# Design review: a minibinder against an AlpA family phage regulatory protein

The target was an AlpA family phage regulatory protein from Pseudomonadota.

Target sequence: MKPQDTPEALADLPPEYVLWSASTVGAVTGLGGRTAIYNAIKNDGLPKPLRIGGRKSMWRKSDVLAWIDSRQQCLSTSPHLMKGKQP

Starting binder: PSIRERFRRLLRLFVRMIRAPESELERYRRRVFRLADRILAMKPSPSYYVAILMIRDMAMDVVEGGLRSPEELAKDLPELLRMLREAIAEEDRQ

The predicted pose of the binder on its target:
């Protein structure tokens, strides 16, 4: 008998296979708490969490990172994305 | 029944849950999740969708003992009610 799933081995997974809790998403994005996270889903294009049937909302790490990149670069994107983003 | 009526039932069920004895919380959590997931399957508007996710998360926090203090509930419940008001207003404009 031997353990196969050490924390280090899990940390090496590609980001599309890593799931983040709401608290991790809040810390990584700077949104903080669940209210801000859910407002960002509604208003700022944050991806919806995976599968609603589980007990807790979980996000794919790669999806959250992609969202962060789209918010932080301040680079010109396709014109249709720029045009529709103002409140 | 409409998404609005089902959501009102969900909210009433959740309020009963946060007042319930600790021994009944998991039974209430299952009922809350069952109703919430039925509404989510109806593809509600974004405002209803996020309000339902928030209720699910709050119900888990109640079961786990983290969200029953008056201070913690006071921060989340007004925002949930605001999300509901937005959803109704959006719906009425259609």
């Amino acid at each position: 008998m031997k353990p196969q799933d050490t924390p280090e081995a899990l940390a090496d997974l590609p980001p599309e296979y890593v799931l983040w809790s709401a608290s991790t998403v809040g810390a990584v994005t700077g949104l903080g708490g669940r209210t801000a996270i859910y407002n960002a889903i509604k208003n700022d294009g944050l991806p919806k969490p995976l599968r609603i049937g589980g007990r807790k909302s979980m996000w794919r790490k790669s999806d959250v990172l992609a969202w962060i990149d789209s918010r932080q670069q301040c680079l010109s994107t396709s014109p249709h994305l720029m045009k529709g983003k103002q409140p | 029944p409409s998404i609005r009526e089902r959501f009102r039932r969900l909210l009433r069920l959740f309020v009963r849950m946060i007042r319930a004895p600790e021994s009944e919380l998991e039974r209430y959590r299952r009922r809350v999740f069952r109703l919430a997931d039925r509404i989510l399957a109806m593809k509600p508007s974004p405002s209803y969708y996020v309000a339902i996710l928030m209720i699910r998360d709050m119900a888990m926090d109640v079961v786990e003992g983290g969200l029953r203090s008056p201070e913690e509930l006071a921060k989340d419940l007004p925002e949930l009610l605001r999300m509901l008001r937005e959803a109704i207003a959006e719906e009425d404009r259609q």

All structures and outcomes here were predicted by a model, and experiments might show something different.

## V to D at position 50

Binder V50, in helix 3, rested against target Y38, I41 and K42. With D in its place, the design was predicted to bind more weakly than the start. No reliable binding arrangement emerged, probably because a carboxylate is costly to bury against a largely nonpolar patch.

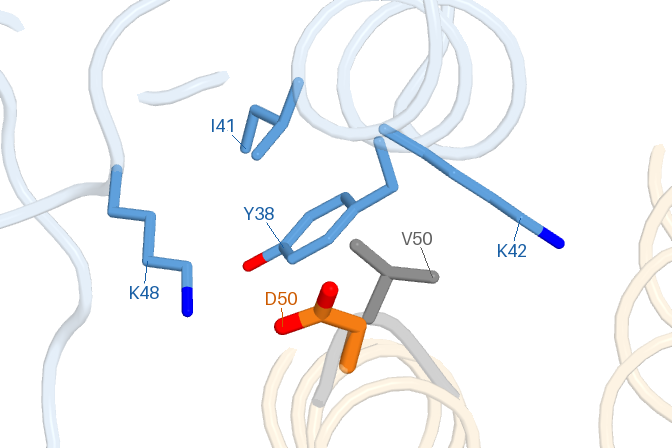
V to D at position 50, with the old side chain in gray, the new one in orange, and target Y38, I41, K42 and K48 in blue. Dashes in these pictures mark polar contacts in a single prediction; the description keeps to bonds found in a majority of the models.

## D to V at position 57

Binder D57, in helix 3, touched target R34 and hydrogen-bonded to target Y38 and S57. The V design underperformed the start in silico, and its placement was uncertain. The likely cause was that V cannot make side-chain hydrogen bonds.

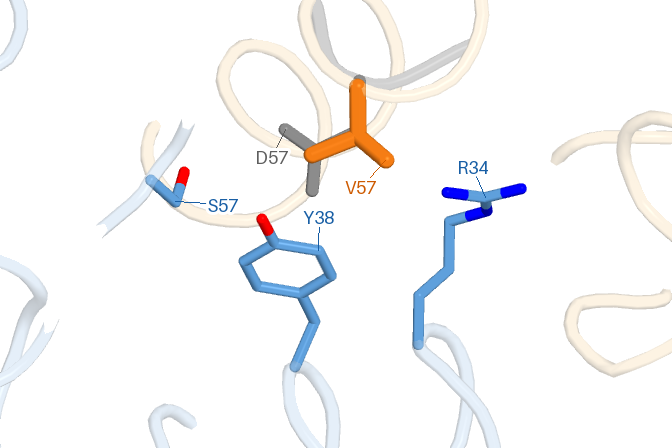
D to V at position 57, laid onto the earlier pose, with target R34, Y38 and S57.

## E to F at position 64

Further along helix 3, binder E64 formed a salt bridge with target K56. Replacing it with F reduced predicted binding. The model could not dock this design with confidence, plausibly because the charge pairing was gone.

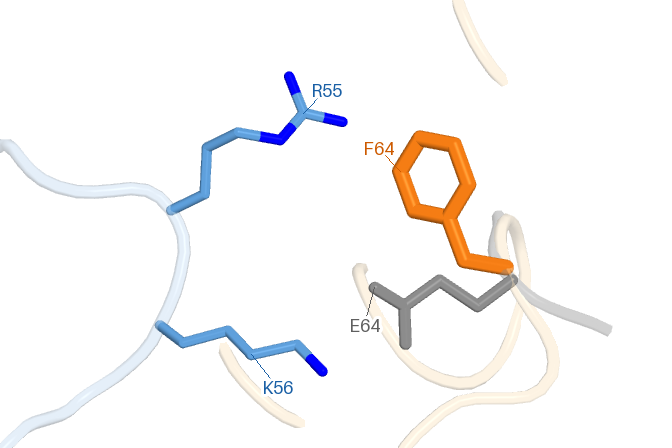
E to F at position 64, laid onto the earlier pose, with target R55 and K56.

## D to H at position 61

Binder D61, also in helix 3, paired with target R34. The H design was predicted to bind more weakly than the start and had no dependable pose. A mostly neutral H was presumably a poor substitute for an acid beside R34.

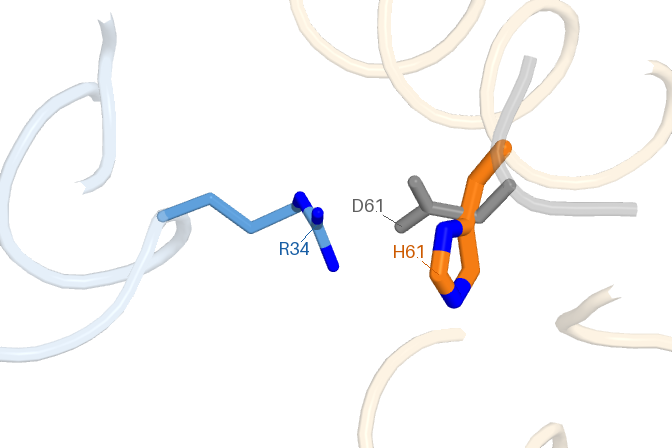
D to H at position 61, with target R34.

## F to M at position 33

In helix 2, binder F33 lay against target R55. Predicted binding fell with M, so the start remained the best design so far. The complex was too uncertain to interpret, though a flexible chain may have packed less well than a flat ring.

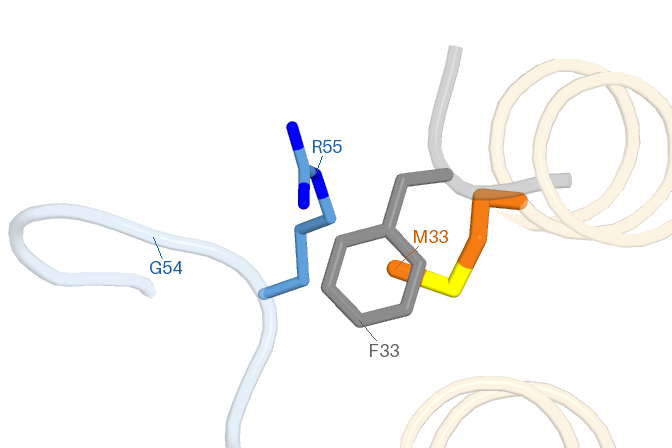
F to M at position 33, with target G54 and R55.

## P to D at position 46

Binder P46, near the beginning of helix 3, had no consistent contact with the target. The D design was predicted to bind far more tightly and became the best design so far. D46 formed a salt bridge with target loop residue K48, which probably anchored this end of the helix.

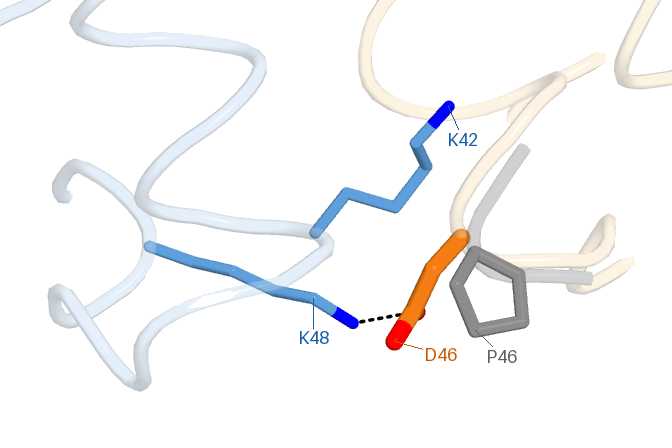
P to D at position 46, with target K42 and K48.

## L to A at position 84

Binder L84, in helix 4, did not engage the target. With A there, the design outperformed the D46 design in silico, and the replacement was carried forward. A84 made no lasting contact either, and binder D57 stopped packing against target R34, so the contacts did not explain the gain.

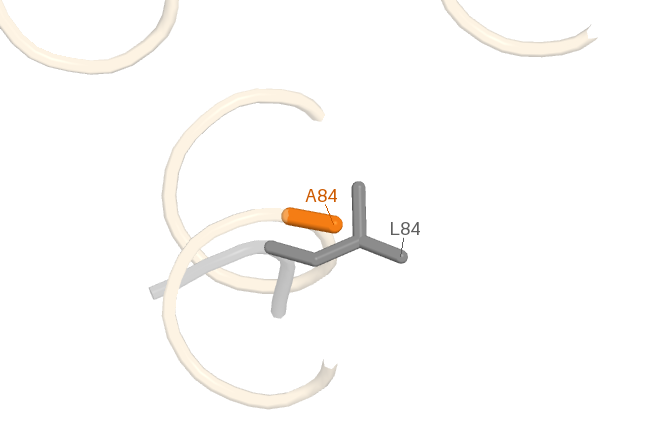
L to A at position 84, with no target residue near enough to draw.

## E to D at position 79

In helix 4, binder E79 leaned on target T35. Shortening it to D left predicted binding about the same, and E was retained. D79 still touched T35 and hydrogen-bonded to it, but such a bond may have gained little over bonding to water.

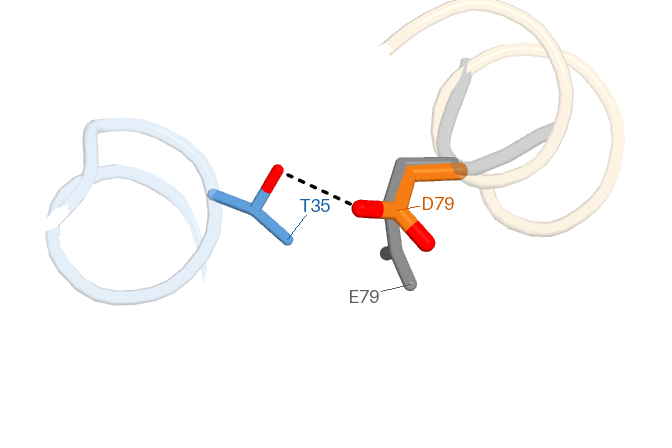
E to D at position 79, with target T35 and the old binder laid onto the new pose.

## F to P at position 33

In the best design so far, binder F33 sat against target G54. The P design underperformed in silico and was dropped. P33 lost that contact, although binder R56 gained a hydrogen bond to the target R55 backbone and binder M60 reached target G54. Together with the M result, this suggested that the ring mattered, and P may also have distorted helix 2.

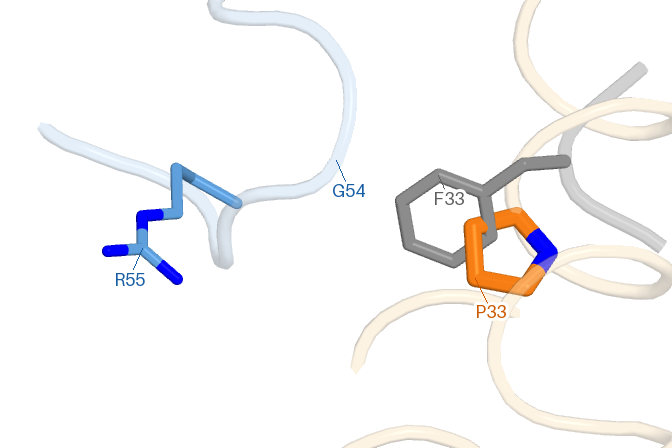
F to P at position 33, with target G54 and R55.

## A to D at position 41

Binder A41, in helix 2, had no regular partner on the target. Predicted binding improved with D, which joined D46 and A84 in the best design so far. D41 formed a salt bridge with target R51, while binder R56 gained a hydrogen bond to the target I52 backbone and binder M60 met target G54. The added charge pair probably helped seat the binder along this loop.

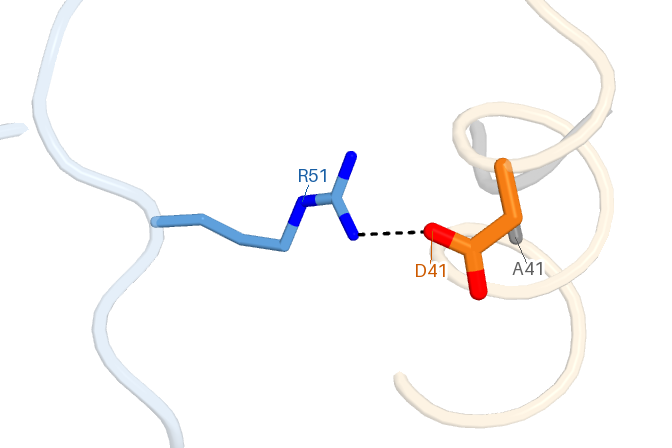
A to D at position 41, with target R51.

## D to L at position 57

Binder D57 now touched target R34 and hydrogen-bonded to target Y38 and to both the side chain and backbone of target S57. With L, the design was predicted to bind far more weakly, and D stayed. As with V, no trustworthy pose was found. L is close to D in size, so the loss likely reflected missing charge and hydrogen bonds.

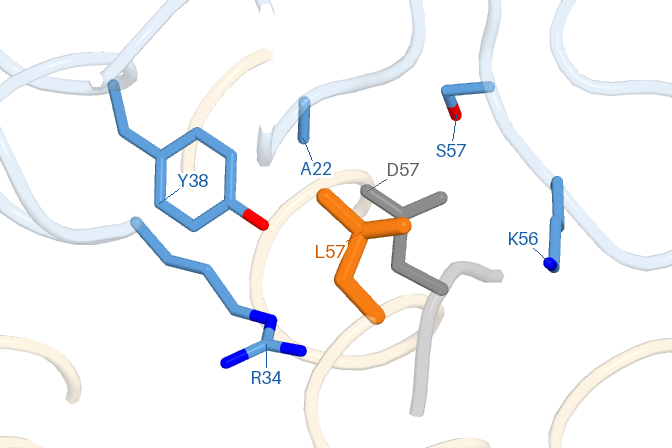
D to L at position 57, with target A22, R34, Y38, K56 and S57.

## I to K at position 88

Binder I88, in helix 4, made no persistent target contact. Predicted binding was essentially unchanged with K, which was not adopted. K88 found no partner either, consistent with a position outside the interface.

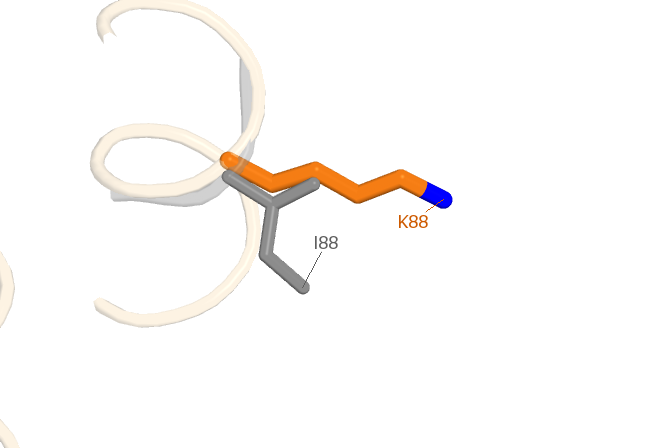
I to K at position 88, with no target residue in drawing range.

## E to D at position 79, alongside D41

With D41 in the binder, E79 still rested on target T35. The D79 design performed about as well in silico as the best design so far and was set aside. It again hydrogen-bonded to T35, but binder R56 lost its bond to the target I52 backbone. Either acid seemed adequate here.

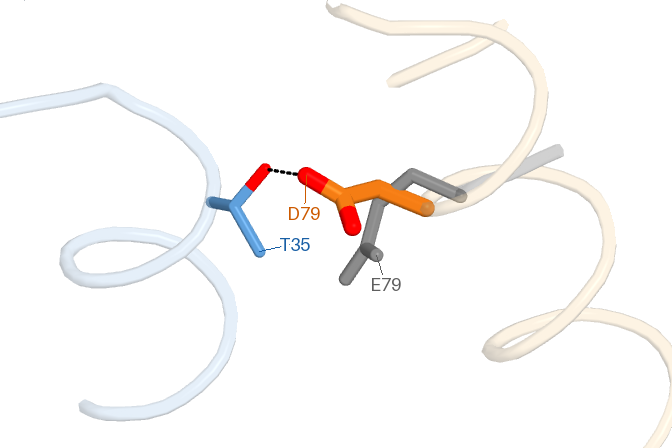
E to D at position 79, beside target T35.

## D to G at position 37

Binder D37, in helix 2, packed against target R51 and formed a salt bridge with it. The G replacement sharply reduced predicted binding and was discarded. G37 no longer held R51, and binder L40, V50 and R56 lost contacts with target R51, K42 and I52, respectively, although binder M58 reached target R34. Removing the charge pair probably loosened the interface, and G may have weakened the helix too.

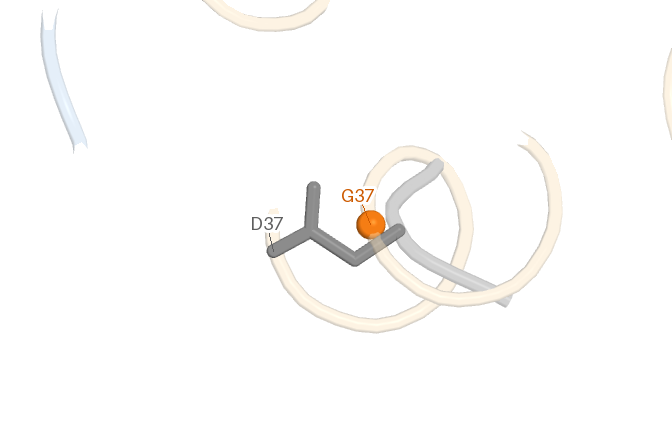
D to G at position 37, with the old binder laid onto the new pose and no target residue near enough to draw.

## S to D at position 47

Binder S47, in helix 3, only grazed target K42. D made no appreciable difference to predicted binding and was not kept. D47 nevertheless packed and formed a salt bridge with K42, and binder D37 gained a backbone hydrogen bond with target R51. Perhaps the cost of stripping water from the acid offset these gains.

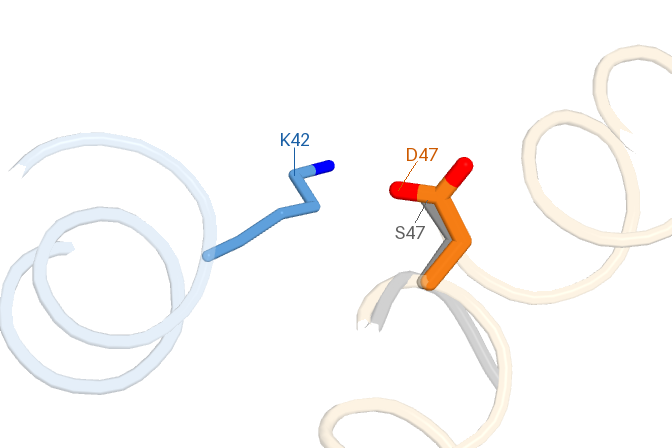
S to D at position 47, with target K42.

## R to L at position 8

Binder R8, in helix 1, lay away from the target. The L design roughly matched the best design so far in silico and did not displace it. L8 also stayed clear of the target, which probably explained the result, although the bond from binder R56 to the target I52 backbone disappeared.

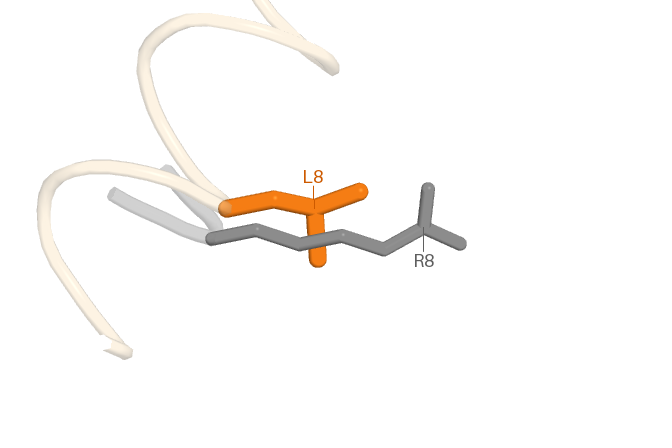
R to L at position 8, with no target residue close enough to show.

## R to Y at position 29

Binder R29, in helix 2, brushed target G54. The Y design underperformed by a wide margin in silico, so R stayed. Y29 had no stable target contact. Binder M60 left target G54, and binder R56 shifted its hydrogen bond from the backbone of target I52 to that of R55. Meanwhile, binder S47 gained a hydrogen bond and binder E90 a salt bridge, both with target K42. The binder may have shifted, but the contacts did not clearly explain so large a loss.

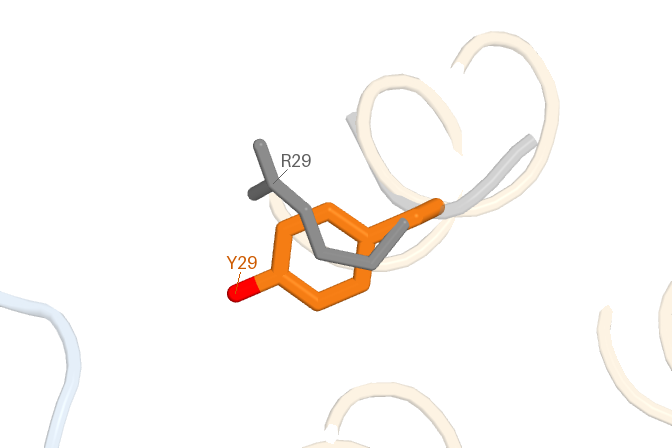
R to Y at position 29, with the old binder laid onto the new pose and no target residue close enough to show.

## The best design overall

The best design combined P to D at position 46, L to A at position 84 and A to D at position 41. It was predicted to bind far more tightly than the start, with a confidently modelled interface.

Final binder: PSIRERFRRLLRLFVRMIRAPESELERYRRRVFRLADRILDMKPSDSYYVAILMIRDMAMDVVEGGLRSPEELAKDLPELLRMAREAIAEEDRQ

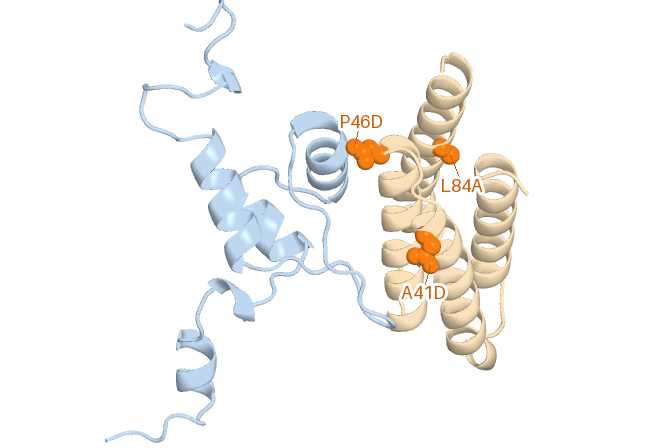
The final complex, with the target in pale blue, the binder in pale orange and side chains that differ from the start as orange spheres.

## What this target wants from a binder

The predictions favored acidic side chains around a small nonpolar center. At that center, binder Y49, V50, L53, M54 and M83 covered target Y38, I41 and P49, though only V50 was tested. Around it, binder D37 and D41 paired with target R51, binder D46 with target K48, and binder E86 with target K42, while binder D61, E64 and D76 engaged the target's R34 and K56 region.

The predictions also favored a hydrogen-bonding acid at binder position 57, facing target Y38 and S57, and an aromatic ring at 33, beside target G54. They preferred R to Y at 29 and A to L at 84, for unclear reasons. They disfavored an acid at 50, nonpolar residues at 57, loss of the acids at 37, 61 or 64, and the helix-breaking replacements tried in helix 2. An extra polar contact was not always enough, since D at 47 or 79 left predicted binding about the same.